A phenylalanine set in a loop gave this site its character, offering an aromatic ring beside the leucines and valine of a nearby helix. It belonged to the target, a response regulatory domain-containing protein from Pseudomonadota.

The target sequence was: MYKYTLLYIEDNQANLELVQALLERRDDVSLLSAADGNQGLRLARAHGPDVILLDINLPDMNGMDLMRTLRADPATVHIPVMALSSNAFPRQIEKGSEAGFSRYMTKPFGFAEFTDALDALLRQAAQHRAATPAPGGALS

The 64-residue minibinder started as: HVEIEDIDFSSDAEEASELAIALLERIKREGDQALLRQVIRATRDKGSEAVKDRVLPVRVELFL

Backbone model:
């Protein structure tokens, strides 16, 4: 069975533990975590996660700027990203779509809504992998 | 009111889940992050499947 790697960028330890517990009840996702945006960018480049879950409110940078950095780097430009945000203003939601988030979720949200969004994000990663499988040894 | 020590997280009884949920709702109102982490860890370490199944959606809706 294949496992996907999810990078969760979040500074709140209780939220990290909550998501860890959620993912432990399934067998298809491994968790990487970053406590701030700079660590998140380093891990995204170093580990090439299949998907990213991003809390917009980070201690060191604006999550929208983090997203723009990911999209400007060929190593990370393809990674589906789901944003979690406390800011539900329509203009902020529009900015999320323009920044290229696959999903921009505003708090509060239900468990089913979160699970459905996560599954959709994983389906995007699976489609990318199928369309661009790792080349045989001749290319690496 | 419900104290974390009053909850048998390992129980399959409905009352255990109801007490855990009541405590989580109080934690949300009071903003007690340390107690939230204690509940998360107690559920993870010793929680029955019944408690885990009932509590996880509530934690997502209230805190994530």
């Amino acid at each position: 069975m294949y496992k996907y790697t999810l990078l969760y960028i979040e500074d709140n330890q209780a939220n990290l533990e909550l998501v860890q517990a959620l993912l432990e009840r399934r067998d298809d996702v491994s968790l990487l975590s970053a406590a701030d945006g700079n660590q998140g960018l380093r891990l995204a480049r170093a580990h090439g996660p299949d998907v990213i879950l991003l809390d917009i409110n980070l201690p060191d940078m604006n999550g929208m700027d983090l997203m723009r950095t990911l999209r400007a780097d060929p190593a990370t430009v393809h990674i589906p990203v789901m944003a979690l945000s406390s800011n539900a203003f329509p203009r902020q939601i529009e900015k999320g779509s323009e920044a290229g988030f696959s999903r921009y979720m505003t708090k509060p949200f239900g468990f089913a809504e979160f699970t459905d969004a996560l599954d959709a994000l994983l389906r995007q990663a699976a489609q990318h992998r199928a369309a661009t499988p790792a080349p045989g040894g001749a290319l690496s | 009111h419900v104290e974390i020590e009053d909850i048998d997280f390992s129980s399959d009884a409905e009352e255990a889940s109801e007490l855990a949920i009541a405590l989580l709702e109080r934690i949300k109102r009071e903003g007690d992050q340390a107690l939230l982490r204690q509940v998360i860890r107690a559920t993870r370490d010793k929680g029955s499947e019944a408690v885990k199944d009932r509590v996880l959606p509530v934690r997502v809706e209230l805190f994530l």

All structures here were modeled, and the effects on binding are computed estimates that no experiment has tested.

That phenylalanine, Phe109, formed a hydrophobic patch with the target's Leu18, Val19, Leu22, Phe111 and Phe114. The binder covered it with Leu56, Pro57, Arg59 and Val60 from its third helix, and with its terminal Leu64. Its second helix lay along the target's Gln13, Ala14, Glu17 and Glu24. Each variant was made from, and compared with, the reference, meaning the best design up to that point.

For the K46R and E61R variant, the predicted strength of binding shrank sharply. The binder's Lys46, in the second helix, had made no lasting contact, and its Glu61, in the third, had only grazed the target's Pro108 and Phe109. The variant could not be placed reliably on the target, and such sparse contacts did not explain why.

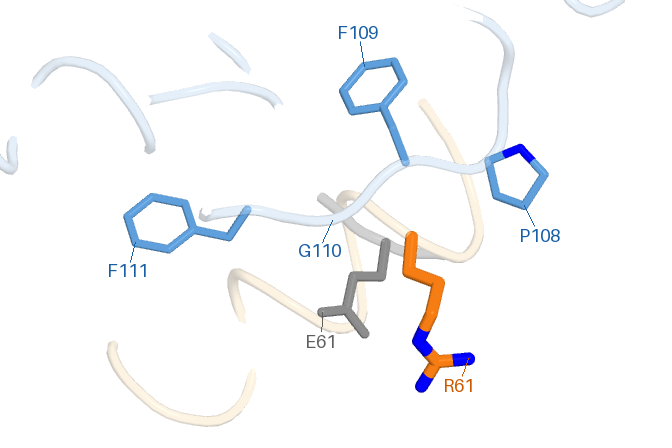
E61R is shown near the target's Pro108, Phe109, Gly110 and Phe111, with the old side chain gray, the new one orange and target residues blue. These views use one predicted model apiece and draw its polar contacts as dashes; the description keeps to bonds found in a majority of the models.

The E49M and F63Q variant's engagement with the target likely faded. In the binder's third helix, Glu49 had formed a salt bridge with the target's Arg25, while Phe63 had brushed the target's Asn15 and Leu18. Methionine removed a charge and glutamine removed an aromatic ring. Either might have mattered, but no dependable model of the complex emerged.

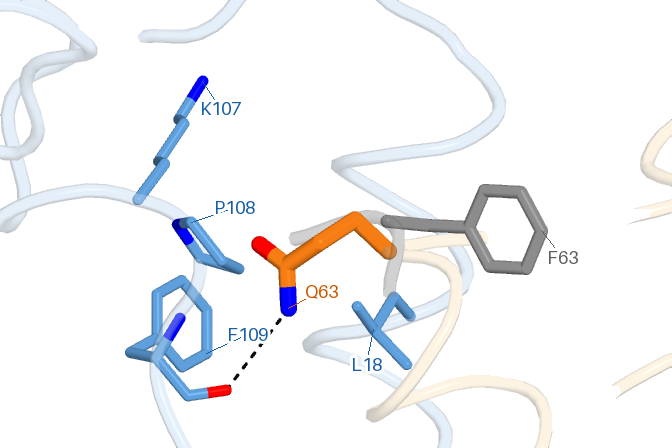
F63Q is shown near the target's Leu18, Lys107, Pro108 and Phe109.

The modeled interface after Q38R was plausibly much less stable. Gln38 sat in the binder's second helix without any persistent target contact, and with arginine there the binding position became uncertain. The contacts offered no explanation.

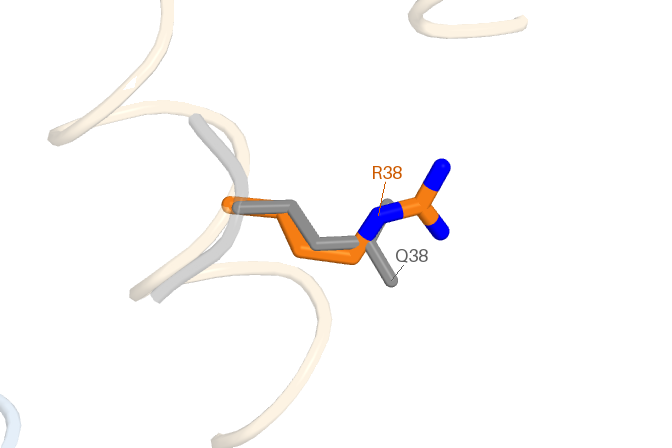
Q38R is overlaid on the earlier design's pose, with no target residue near enough to draw.

Once R44Q and L64E were introduced, the design became a far weaker binder in the prediction, with no settled pose. The binder's Arg44 had formed a salt bridge with the target's Glu24. Its Leu64 had nestled among the target's Asn15, Leu18, Val19, Phe109 and Phe114, with a backbone hydrogen bond to Lys107. Burying a carboxylate among nonpolar groups is costly, so glutamate was a plausible culprit, although the lost ion pair could also have contributed.

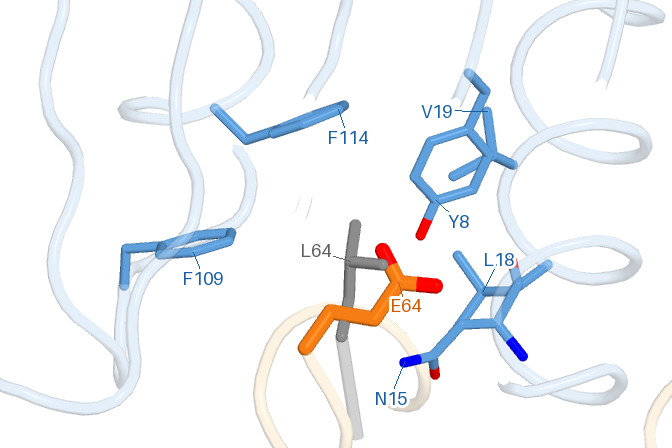
L64E is overlaid on the earlier design's pose among the target's Tyr8, Asn15, Leu18, Val19, Phe109 and Phe114.

With L56V and E61S, predicted target binding was greatly diminished. The binder's Leu56 had rested against the target's Leu22 and Phe111, while its Glu61 lay at the margin. Valine is shorter than leucine and less comfortable in a helix, which may have loosened the fit. The complex was too uncertain to show this, and serine's share remained unknown.

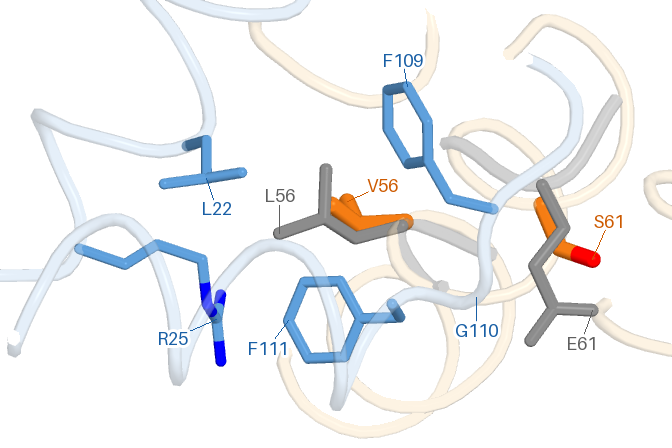
L56V and E61S are overlaid on the earlier design's pose near the target's Leu22, Arg25, Phe109, Gly110 and Phe111.

The model suggested that E49Q and L64K hindered recognition of the target. Glutamine gave up the charge that had paired with the target's Arg25, and lysine brought a charge to the position facing the hydrophobic pocket. No trustworthy pose resulted. Together with the glutamate variant, this hinted that the pocket disliked either sign of charge, though neither was tested alone.

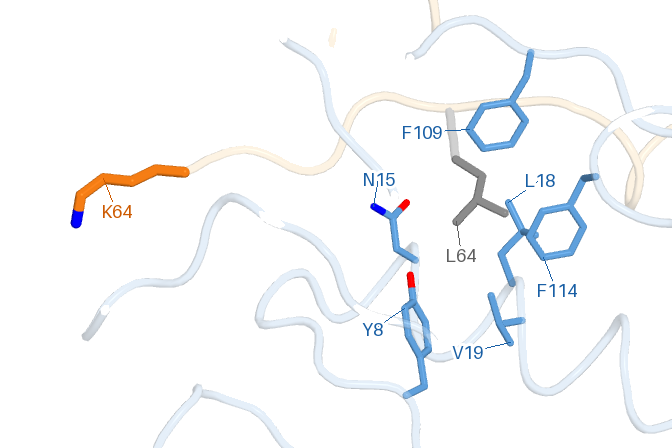
L64K is overlaid on the earlier design's pose among the target's Tyr8, Asn15, Leu18, Val19, Phe109 and Phe114.

For the E61R variant, the computed strength of binding shrank. Arginine alone was thus enough to unsettle the pose, even though the binder's Glu61 had scarcely reached the target's Pro108 and Phe109. Its length or positive charge may have been unwelcome beside that loop, but the contacts could not say.

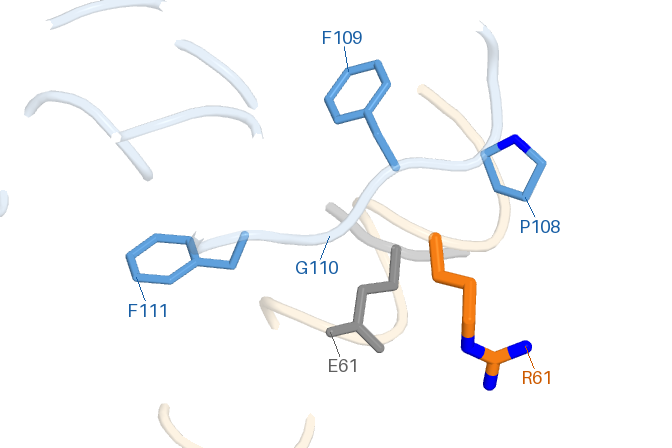
E61R is shown beside the target's Pro108, Phe109, Gly110 and Phe111.

The L56V and L64I variant's engagement with the target likely faded a great deal, leaving no credible pose. Both replacements kept hydrophobic character where the binder had met the target's Leu22, Phe111 and the pocket by Phe109. Valine and isoleucine, however, branch close to the backbone, so shape probably mattered at one or both positions. The starting design was still the reference.

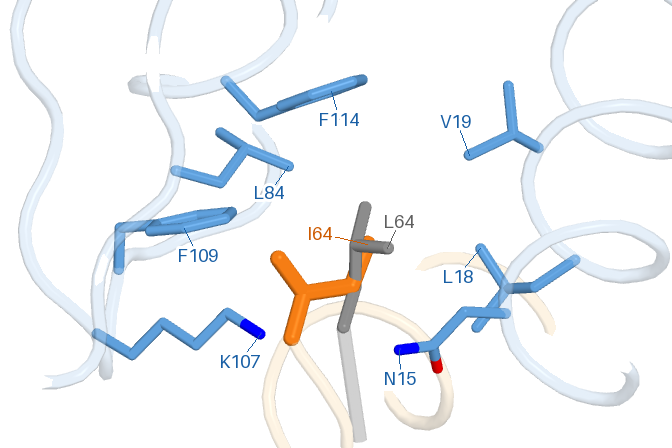
L64I is overlaid on the earlier design's pose among the target's Asn15, Leu18, Val19, Leu84, Lys107, Phe109 and Phe114.

The modeled interface after E49Q and L64W was plausibly more stable. Tryptophan kept the leucine's contacts, reached farther to the target's Leu22, Leu53 and Leu84, and hydrogen-bonded to its Tyr8. A large ring with a single polar NH seemed well suited to a nonpolar pocket containing a hydroxyl.

The binder's Gln49 lost the salt bridge and made no lasting contact. Its Leu56 gained the target's Arg25 and its Val60 gained the target's Leu18 and Leu22, while its second helix gave up contacts at Gln13 and Ala14 of the target. Both replacements were carried forward in the new reference.

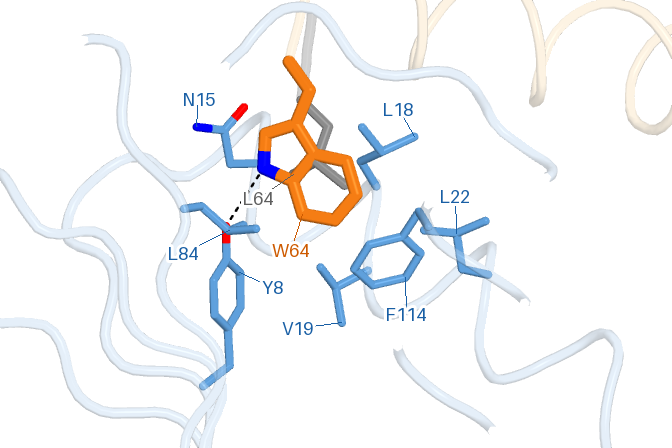
L64W is shown among the target's Tyr8, Asn15, Leu18, Val19, Leu22, Leu84 and Phe114.

Once I40A and R59F were introduced, the design was predicted to be a much weaker binder. In the reference, the binder's Ile40 only skimmed the target's Glu17, while its Arg59 lay against the target's Leu18 and hydrogen-bonded to the backbone of Ala14. Alanine removed bulk, and phenylalanine put a rigid ring in place of a flexible chain. Either could have disturbed the fit, and no reliable pose was available to tell them apart.

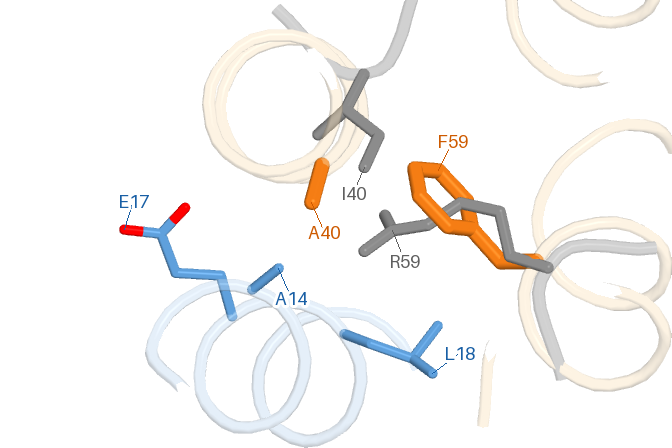
R59F and I40A are shown near the target's Ala14, Glu17 and Leu18.

With W64L, computed target binding was strongly diminished, and the pose became doubtful. Restoring leucine removed the ring that had reached deep into the pocket and bonded to the target's Tyr8. This left E49Q as the only difference from the start, so the reference appeared to depend on its tryptophan, which was kept.

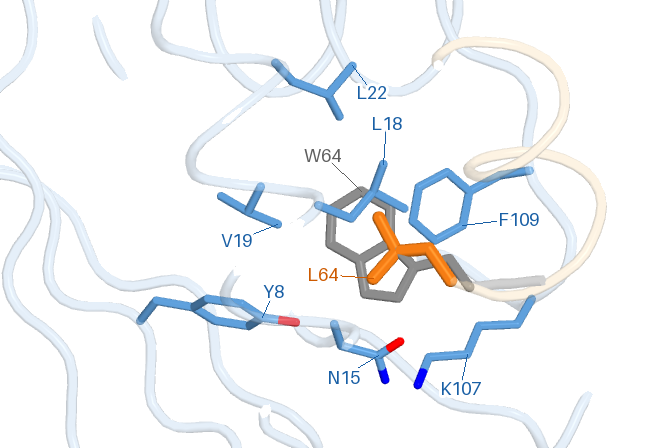
W64L is shown among the target's Tyr8, Asn15, Leu18, Val19, Leu22, Lys107 and Phe109.

The model suggested that L56Y and R59L greatly enhanced recognition of the target. The binder's Tyr56 lay against the target's Ala21 and Leu22, without the leucine's contacts to Arg25 and Phe111. Its Leu59 stayed on the target's Leu18 but lacked arginine's hydrogen bond. The binder's Leu36 and Arg37 regained their contacts around the target's Gln13 and Ala14, while its Val60 left the target's Leu18.

A broad ring over a small alanine, and a nonpolar partner for a leucine, may have seated the binder better. Neither replacement could be credited alone, and both passed into the new reference.

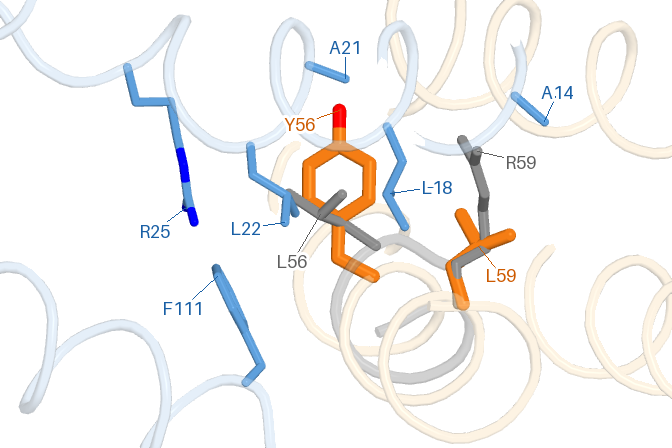
L56Y and R59L are shown with the target's Ala14, Leu18, Ala21, Leu22, Arg25 and Phe111.

For the L36V and L59W variant, the expected strength of binding shrank steeply. Val36 no longer reached the target's Ala14, while Trp59 spread from the target's Leu18 onto Glu17 and Ala21. The binder's Ile40 lost its contacts with the target's Ala14, Glu17 and Leu18, although its Arg44 gained a salt bridge with the target's Glu24. The bulky ring may have crowded Ile40 away, or the shorter valine may have weakened that helix's footing.

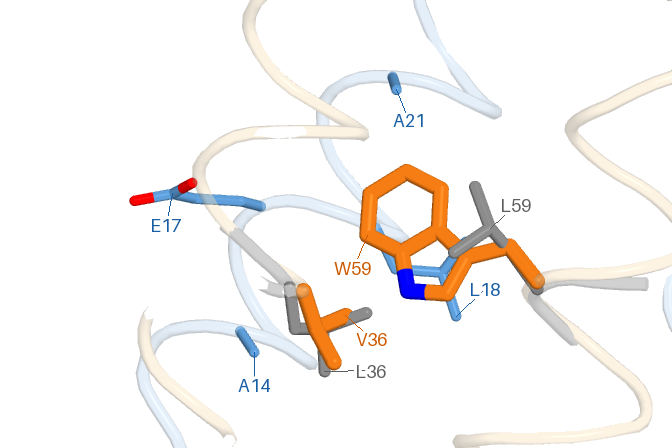
L59W and L36V are shown near the target's Ala14, Glu17, Leu18 and Ala21.

The W64L variant's engagement with the target, now with Tyr56 and Leu59 in the binder, likely intensified. Leucine gave up the hydrogen bond to the target's Tyr8 and contacts with Leu18, Leu22, Leu53 and Leu84. It kept the target's Asn15, Val19, Phe109 and Phe114, along with the backbone bond to Lys107.

The same replacement had been costly before, and the contacts alone did not explain the reversal. Perhaps the remodeled third helix now held the binder well enough that a smaller residue fitted with less strain. This variant became the reference.

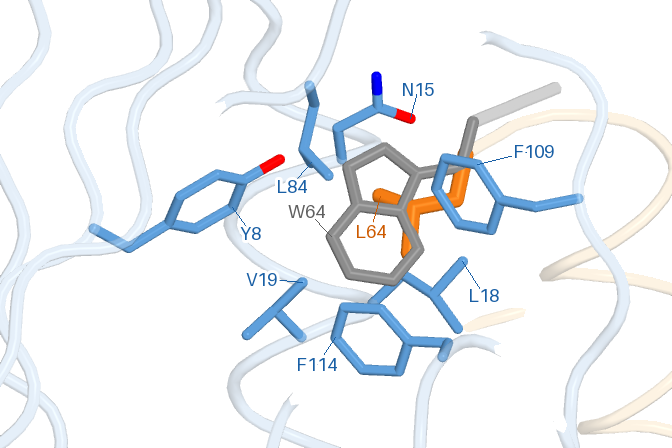
W64L is shown among the target's Tyr8, Asn15, Leu18, Val19, Leu84, Phe109 and Phe114.

The modeled interface after E61Q was plausibly as stable as before. Like glutamate, glutamine only grazed the target's Pro108 and Phe109. The negative charge therefore seemed unnecessary in this design, provided the side chain kept a similar size and polarity. Glu61 was retained.

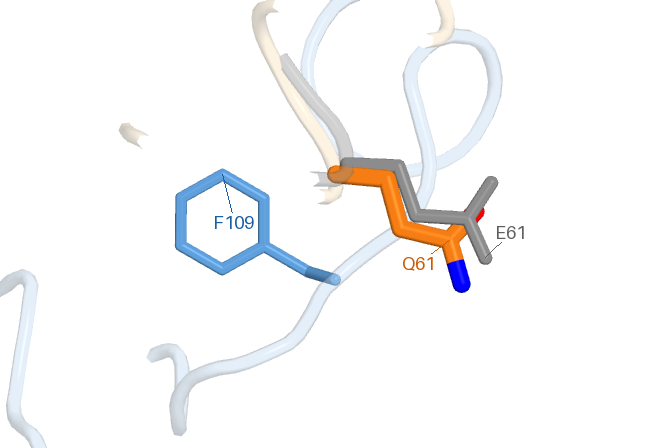
E61Q is shown beside the target's Phe109.

Once D53L was introduced, the design was predicted to bind neither more tightly nor more weakly. Asp53, in the binder's third helix, had formed a salt bridge with the target's Arg25, which leucine merely brushed. Ion pairs at a surface often contribute little because water competes for both charges, and that may have applied here. The reference was unchanged.

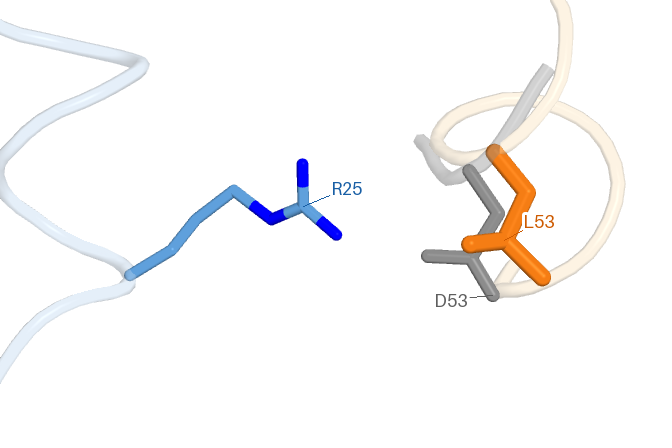
D53L is shown beside the target's Arg25.

With D53E, predicted target binding was preserved. The longer glutamate kept the charge but made no lasting target contact, again suggesting that the bridge to the target's Arg25 was dispensable. The binder kept Asp53.

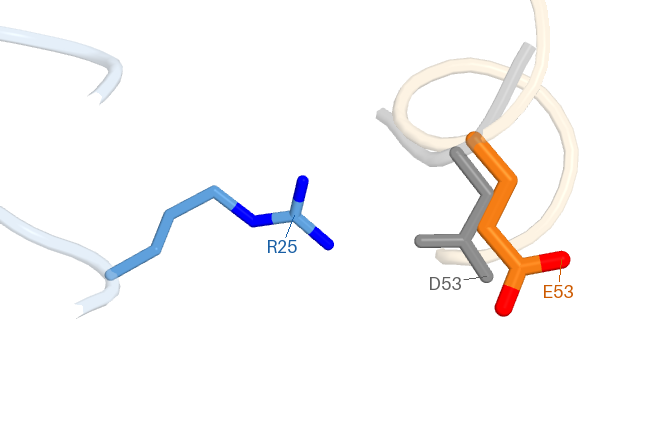
D53E is shown beside the target's Arg25.

The best design overall carried E49Q, L56Y and R59L, with its original Leu64 restored. It was predicted to bind far better than the start, through a confidently modeled interface.

Its sequence was: HVEIEDIDFSSDAEEASELAIALLERIKREGDQALLRQVIRATRDKGSQAVKDRVYPVLVELFL

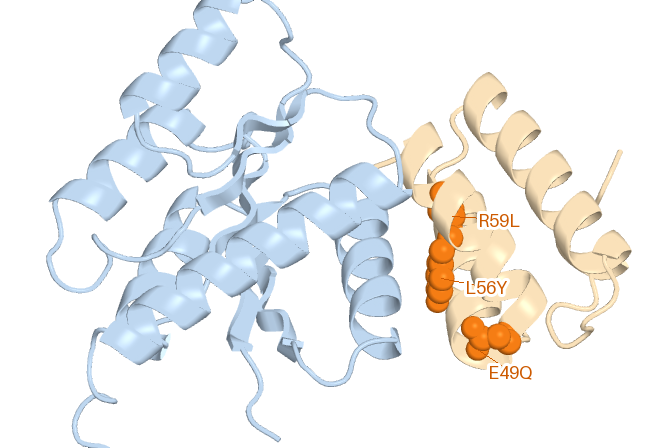
The whole final complex is shown with the target pale blue, the binder pale orange and side chains that differ from the start as orange spheres.

The predictions favored a binder that covered the target's hydrophobic patch with well-fitted side chains. Tyrosine at binder position 56, lying over the target's Ala21, Leu22 and Arg25, was favored jointly with leucine at 59 against the target's Leu18. The binder's Pro57 and Val60 covered the target's Phe111, with Val60 also meeting Phe109. Position 64 suited a hydrophobic residue whose backbone bonded to the target's Lys107: tryptophan alongside the original third-helix packing, but leucine once Tyr56 and Leu59 were present.

On the second helix, the favored design kept Leu36 and Ile40 against the target's Ala14, and Arg37 and Arg41 paired with the target's Glu17, although none was tested alone. Salt bridges to the target's Arg25 appeared optional. The predictions argued against arginine at binder positions 38 and 61. Less directly, since these replacements came in pairs, they also disfavored charge or isoleucine at 64, valine at 56, aromatic rings at 59 and smaller side chains at 36 and 40.